The target was a DUF5071 domain-containing protein from Bacillaceae, possibly a single domain of it. The site was an acidic, largely helical surface with some exposed nonpolar side chains, and the binder was a nanobody.

Target sequence: MAQNKHDFGSIYKLKELDRTELLPLLPSLMKWIQDMNWPIAEEVAELLLEFPNEIVPYIEKVLETDDNVWKYWCLEILVKRLPEESRKVFETDLIRLVERPTAEEKLEELDETAMFILQTIK

Starting nanobody: QVQLVESGGGSVQAGGSLRLSCAASGSEFPFNSMGWYRQAPGKQRELVAAILRRGRKVYADFVKGRFTISRDNAKNTVYLQMNSLKPEDTAVYYCKAEEKLTRGPPRRFEYWGQGTQVTVSS

Computed backbone of the complex, before any changes:
């Protein structure tokens, strides 16, 4: 059911996998950020950022959900650190968050986070 | 251990007013957010209003200016002033407090009160 949050050996072994072995695991790694099991989530974010083009569609799917906490972490620890070309993919989503946030999105400060990221896009 | 104690619920006729209070103990105040959710029978729990650490207030669309959230930091207490109550406001109202640590490891802690009944008769 829940993964063992103290399974540092499993995370260490993930870091030793090559790209071919890691690619099918990206959706599962995205879910670990959802749970925010620090420090595992920090290590997982670093792994995800080695695949900046490949994680874009997964981040887009998160932004379509009602899980505003998951959206916040995806913006804060992934999108902010993506190369500019990848950040630009989210421009429309970020504008929507700034201009038409829901009350629950405001509660998670998604409009403020989105504004910050937009300011980093030329 | 954080505890949230709600008070101020009860029965009122349509058009009336109630003031809910939520006193927090066992924590450093202010939280990242404090606020109110409600749940009517057979419905999902929904946000009513929240106040963020820096004082920003967030209201659900259905509130439409009828409710006001406020905070007294000296008493570690948030209030919900509910005016112009309608029968559809009948629900159990829950206080929620949330701490989100954004310096160092991201962490989220949420706390809930036991709920207080609000009943609005026509």
């Amino acid at each position: 059911m829940a993964q063992n949050k103290h399974d540092f050996g499993s995370i260490y072994k993930l870091k030793e996998l090559d790209r071919t072995e890691l690619l099918p695991l990206l959706p599962s790694l995205m879910k670990w950020i959802q749970d925010m099991n620090w420090p595992i989530a920090e290590e997982v974010a670093e792994l995800l950022l080695e695949f900046p083009n490949e994680i874009v569609p997964y981040i887009e799917k998160v932004l379509e959900t009602d899980d505003n906490v998951w959206k916040y972490w995806c913006l804060e620890i992934l999108v902010k650190r993506l190369p500019e070309e990848s950040r630009k993919v989210f421009e429309t989503d970020l504008i929507r968050l700034v201009e038409r946030p829901t009350a629950e999105e405001k509660l998670e400060e998604l409009d403020e986070t989105a504004m910050f990221i937009l300011q980093t896009i030329k | 251990q954080v505890q949230l104690v709600e008070s101020g619920g009860g029965s009122v006729q349509a058009g009336g007013s109630l003031r809910l209070s939520c006193a927090a103990s066992g924590s450093e105040f202010p939280f990242n957010s404090m606020g109110w959710y409600r749940q009517a029978p057979g419905k999902q729990r929904e946000l009513v209003a929240a106040i963020l650490r820096r004082g920003r207030k967030v209201y659900a669309d259905f509130v439409k200016g009828r409710f006001t959230i406020s905070r007294d930091n000296a008493k570690n207490t948030v209030y919900l002033q509910m005016n112009s109550l309608k029968p559809e406001d009948t629900a159990v109202y829950y206080c929620k407090a949330e701490e989100k640590l954004t310096r160092g490891p991201p962490r989220r802690f949420e706390y809930w009160g036991q709920g207080t009944q609000v009943t609005v008769s026509s």

Residues are numbered sequentially along each chain, not by an antibody scheme. All structures and outcomes were computed, and none was confirmed by experiment.

At the start, the binder's CDR2 residues R54 and R56 and CDR3 residue R108 formed salt bridges with the target's acidic stretch from E108 to E112. Every replacement below was made in the binder, on the best design so far.

## Round 1

The binder with L52S, L101Y and P105I was predicted to bind far worse than the start. L52 in CDR2 had rested against target E109, and P105 in CDR3 against target W38, while L101 had no stable partner. The variant could not be placed reliably, leaving the cause unclear.

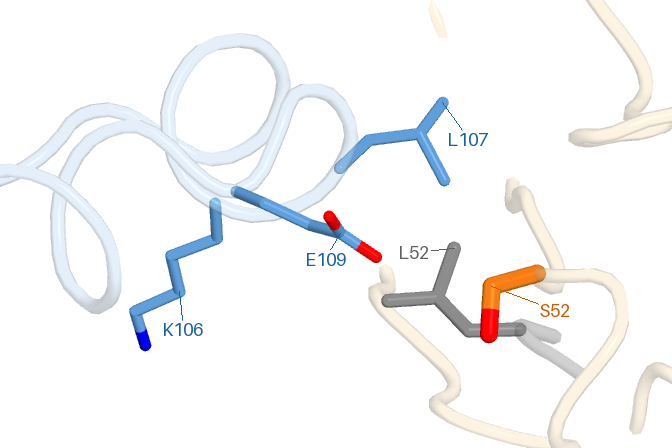
L52S near target K106, L107 and E109, with the old side chain gray, the new one orange and target residues blue. The close-ups each come from a single predicted structure, whose polar contacts are dashed; the discussion ignores those that don't recur across predictions.

## Round 2

R54N, E98I and E110T produced tighter predicted binding and were carried forward. In CDR3, E98 had sat near target E108, so neutral isoleucine plausibly relieved a repulsion. N54 exchanged arginine's salt bridges with target E109 and E112 for a hydrogen bond to E112, and position 110 remained uninvolved. The binder also shifted, letting its K100 hydrogen-bond to the target's E108 backbone. No single replacement could be credited.

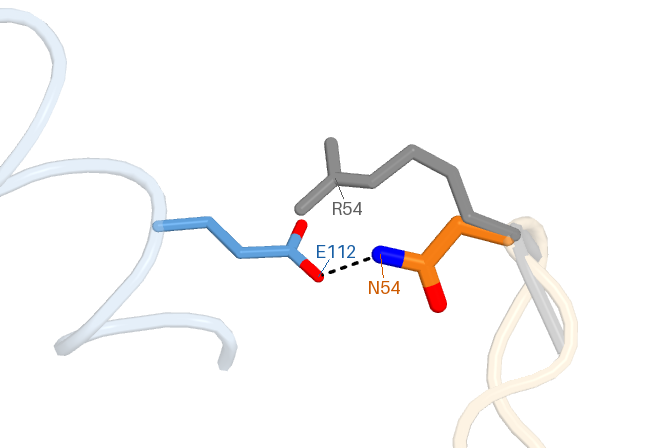
R54N beside target E112, with the old binder laid onto the new pose.

## Round 3

For predicted binding, N32A, P106G and R107F were harmful. Alanine could not keep the hydrogen bond from N32 in CDR1 to target E109. P106 had nestled among target M36, E42, W73 and I77, whereas glycine only skimmed the surface, and F107 loosened arginine's contact with target N37. Losing the proline's nonpolar ring and rigidity may have contributed.

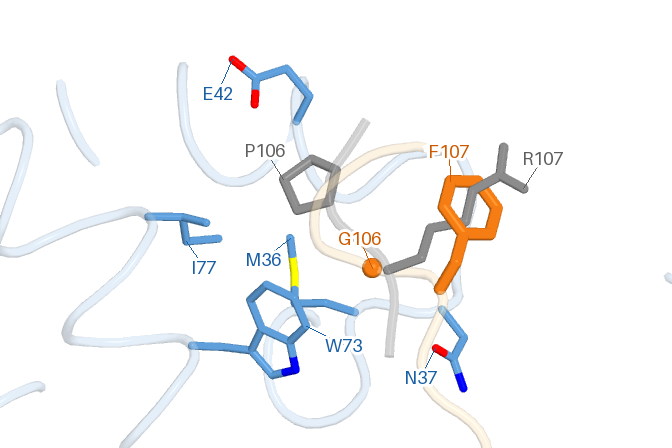
P106G and R107F with target M36, N37, E42, W73 and I77.

## Round 4

The combination of P105A, P106V and R108S greatly worsened predicted binding, and no dependable pose emerged. P105 had only grazed target E42, but P106 was well seated. R108 had lain along target V69 and W73, paired with E108 and made a backbone hydrogen bond to N37. Serine probably lacked the reach and charge to substitute.

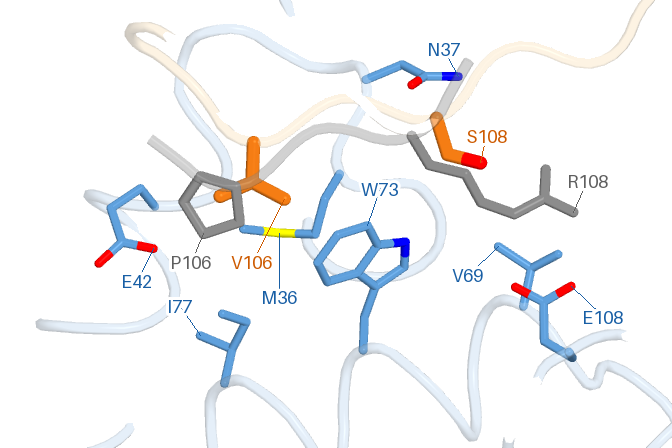
P106V and R108S with target M36, N37, E42, V69, W73, I77 and E108.

## Round 5

With L101K and R107G, predicted affinity improved greatly, and this became the best design so far. K101 brushed target W73, where leucine had found no lasting partner. G107 gave up arginine's closer contact with target N37 and lightly met M36, N37 and W73. These faint contacts did not explain the gain. Lysine may have suited the acidic surroundings, or glycine may have eased the turn of CDR3.

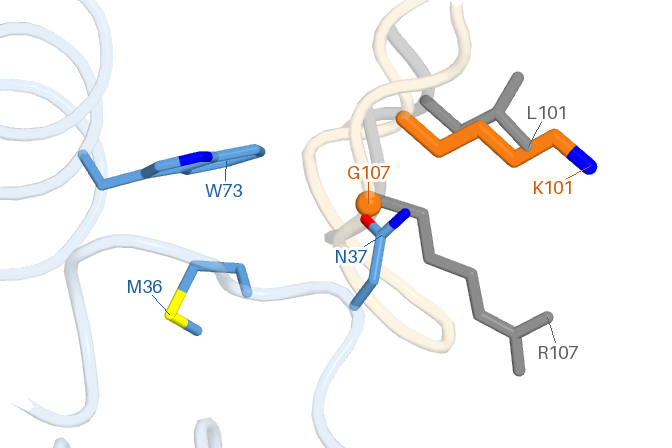
R107G and L101K near target M36, N37 and W73.

## Round 6

The binder with K101E, T102I and G107R was predicted to underperform the best design so far. E101 lost its light touch on target W73 and brought negative charge toward an acidic surface. I102 lay against target E76, as threonine had. R107 hydrogen-bonded to the target's M36 backbone, but binder N32 let go of target E109.

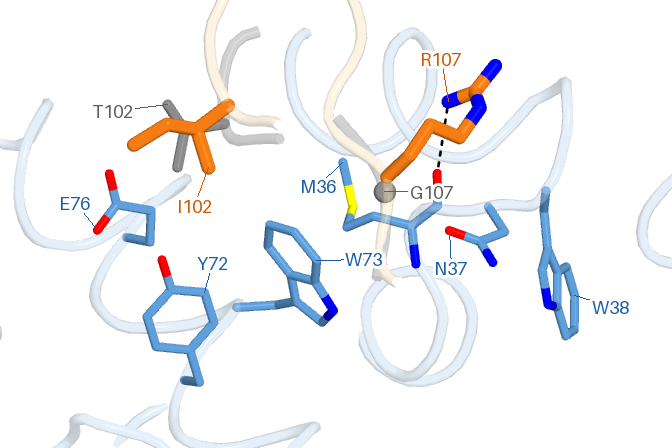
T102I and G107R with target M36, N37, W38, Y72, W73 and E76.

## Round 7

V58I and R108Y gave weaker predicted binding. In CDR2, I58 kept valine's contacts with target A103, K106 and L107. Y108 preserved arginine's contacts with target N37, V69 and W73, but replaced the salt bridge to E108 with a neutral hydrogen bond. The lost charge was a plausible cause, though the larger residue at 58 may also have mattered.

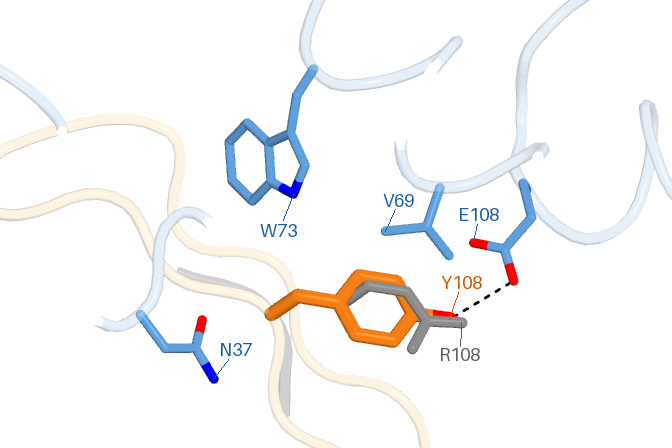
R108Y with target N37, V69, W73 and E108.

## Round 8

In the model, K100N, P106W and R108S were very harmful to binding. K100 had lain against target Y72 and formed salt bridges with E108 and E109. The binder shifted, and none of the new residues held on to the target. Removing positive charges while putting a bulky ring in proline's place probably undid the grip of CDR3.

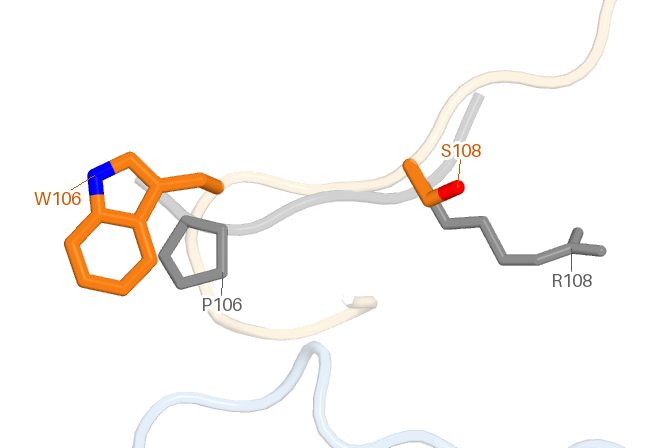
P106W and R108S, with the old binder laid onto the new pose and no target residue close enough to draw.

## Round 9

The pair G107R and F109Y worsened predicted binding. R107 again hydrogen-bonded to the target's M36 backbone and leaned on N37, while position 109 only grazed N37 with either ring. Binder V58 lost contact with target L107. An added hydrogen bond thus did not guarantee a better design, and the result hinted that glycine suited this turn.

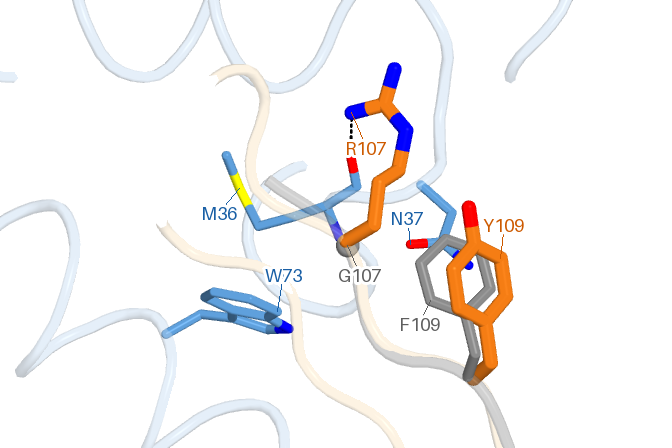
G107R and F109Y near target M36, N37 and W73.

## Round 10

After R56Y, T102I and G107V, predicted affinity fell sharply. Y56 rested on target K106 but could not keep arginine's salt bridge to D111, and I102 left target E76. V107 made only glancing contacts, while neighboring P106 slipped off target M36 and E42. A branched side chain in place of glycine may have distorted the loop.

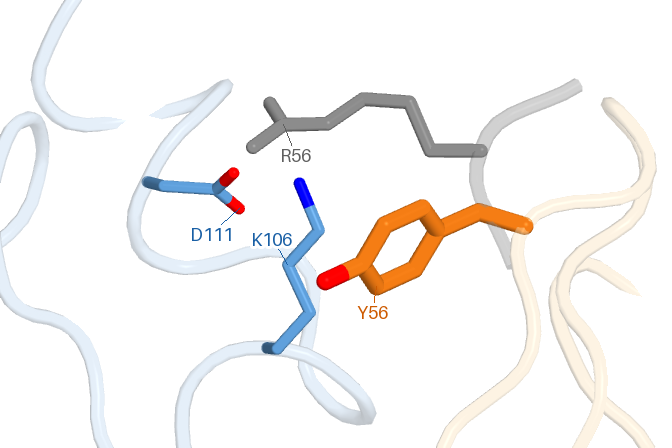
R56Y with target K106 and D111.

## Round 11

The binder with T102I, P106Y and F109V was expected to bind far worse than the best design so far. Its placement was too uncertain to read contacts. T102 had touched target E76 and F109 had skimmed N37, but the likeliest difficulty was fitting tyrosine into the proline's seat by target W73 and I77.

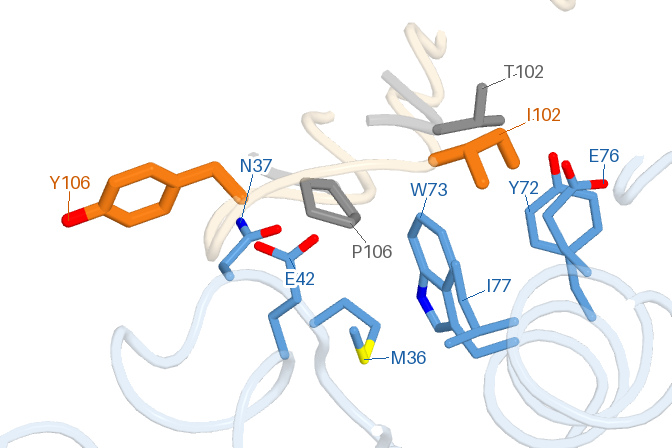
P106Y and T102I laid onto the earlier design's pose, with target M36, N37, E42, Y72, W73, E76 and I77.

## Round 12

R56V and K101R produced much weaker predicted binding, with no trustworthy pose. Position 101, which had only brushed target W73, stayed positive. Valine, however, could not pair with target D111 as R56 had, making that replacement the stronger suspect.

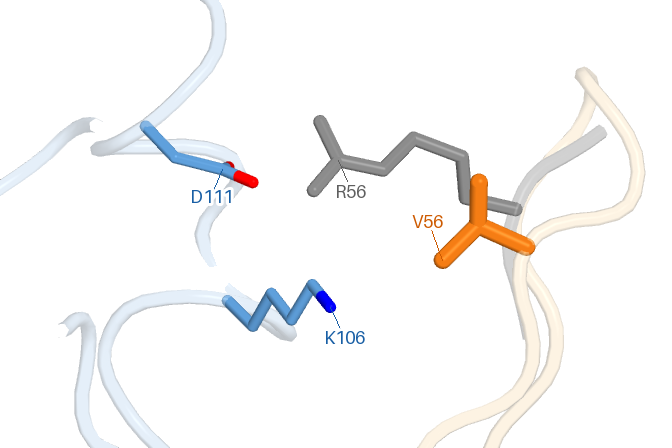
R56V near target K106 and D111.

## Round 13

For modelled binding, R53H, P106N and F109H were very damaging. In a shifted pose, H53 in CDR2 hydrogen-bonded to target E109, which arginine had only grazed. However, N106 and H109 lost touch with the target, and binder N32 and N54 lost their hydrogen bonds. Polar asparagine was probably a poor match for proline's largely nonpolar seat.

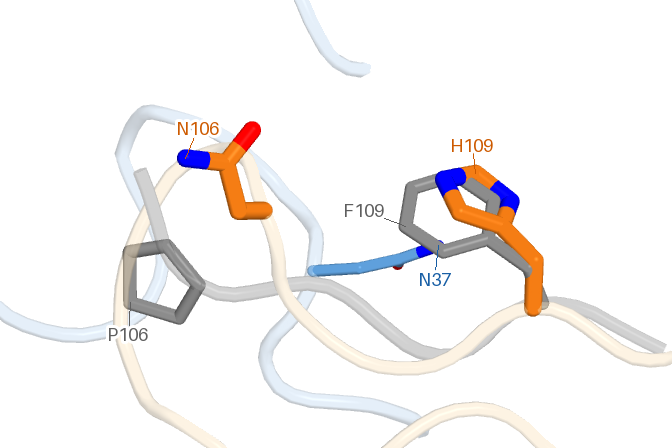
P106N and F109H near target N37, with the old binder laid onto the new pose.

## Round 14

Together, N54G, P105D and G107K greatly worsened predicted binding and left the pose unresolved. Glycine removed the amide that had hydrogen-bonded to target E112. Aspartate put negative charge at a position near target E42, and lysine added bulk to the turn. Any of these could have contributed.

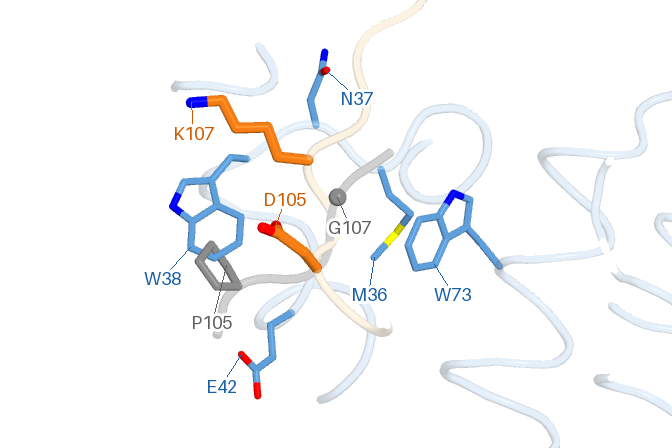
G107K and P105D with target M36, N37, W38, E42 and W73.

## Round 15

With V58I and P105I, predicted affinity declined. I58 stayed against target K106 and L107 but lost A103, and I105 lost proline's slight contact with target E42. Both designs containing I58 had fared worse, suggesting that valine fitted better, although that replacement was never tested alone.

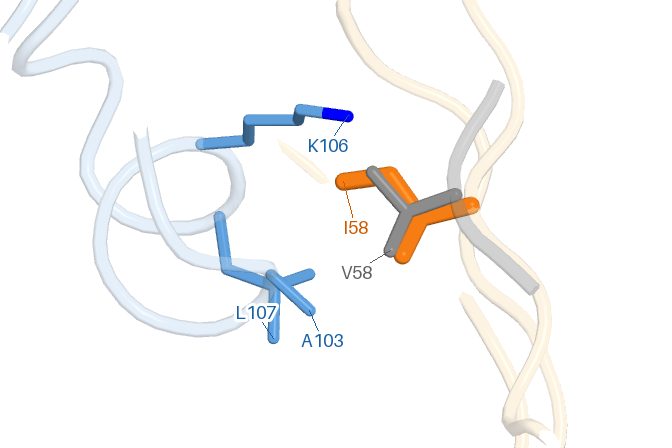
V58I against target A103, K106 and L107.

## Round 16

The binder with S33Y and R56M was predicted to fall far short of the best design so far, and it could not be positioned with confidence. S33 in CDR1 had just reached target L107, so tyrosine may have crowded that spot. Methionine kept much of arginine's length but lacked the charge to pair with target D111.

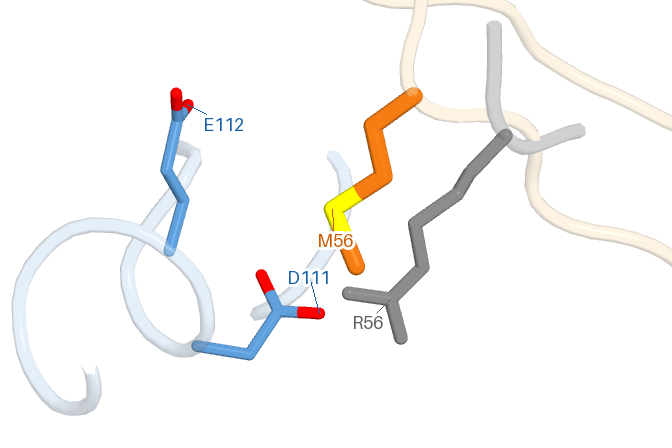
R56M near target D111 and E112.

## Round 17

L52F and G107L gave much weaker predicted binding, without a credible pose. L52 had rested on target L107, and G107 had lain lightly against target M36, N37 and W73. Both replacements added bulk, so crowding was a possible explanation.

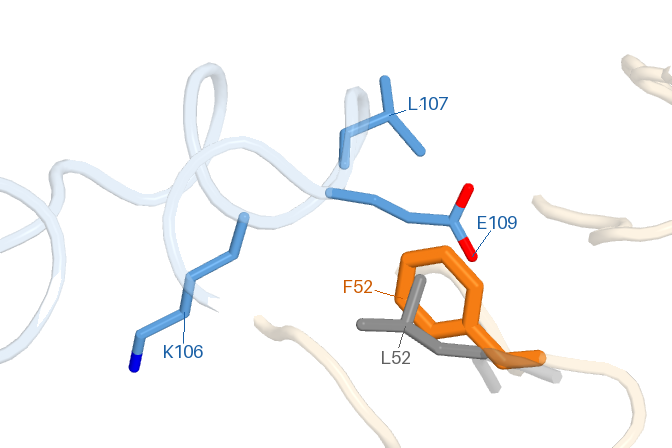
L52F with target K106, L107 and E109.

## What the predictions favor

The best design overall came from round 5 and carried R54N, E98I, L101K, R107G and E110T. It was predicted to bind far better than the start, with moderate confidence in its interface.

Final nanobody: QVQLVESGGGSVQAGGSLRLSCAASGSEFPFNSMGWYRQAPGKQRELVAAILRNGRKVYADFVKGRFTISRDNAKNTVYLQMNSLKPEDTAVYYCKAIEKKTRGPPGRFTYWGQGTQVTVSS

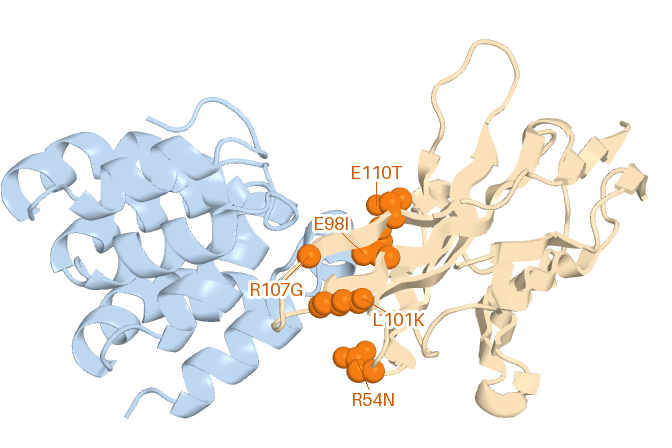
The final complex, with the target pale blue, the binder pale orange and side chains that differ from the start as orange spheres.

Because replacements always came in groups, these preferences are inferences. The predictions favor long, positive binder side chains facing the target's acids: R56 at D111, K100 at E108 and E109, and R108 at E108. Neutral amides at binder N32 and N54 supplied hydrogen bonds to target E109 and E112. Modest nonpolar side chains at binder L47, L52 and V58 covered target L107, and T102 rested on target E76.

In CDR3, the predictions favor proline at 106, seated among target M36, E42, W73 and I77, followed by glycine at 107. They argue against negative charge at binder positions 98, 101 and 105, against removing the positive charges at 56, 100 and 108, and against extra bulk at 52, 58, 106 and 107.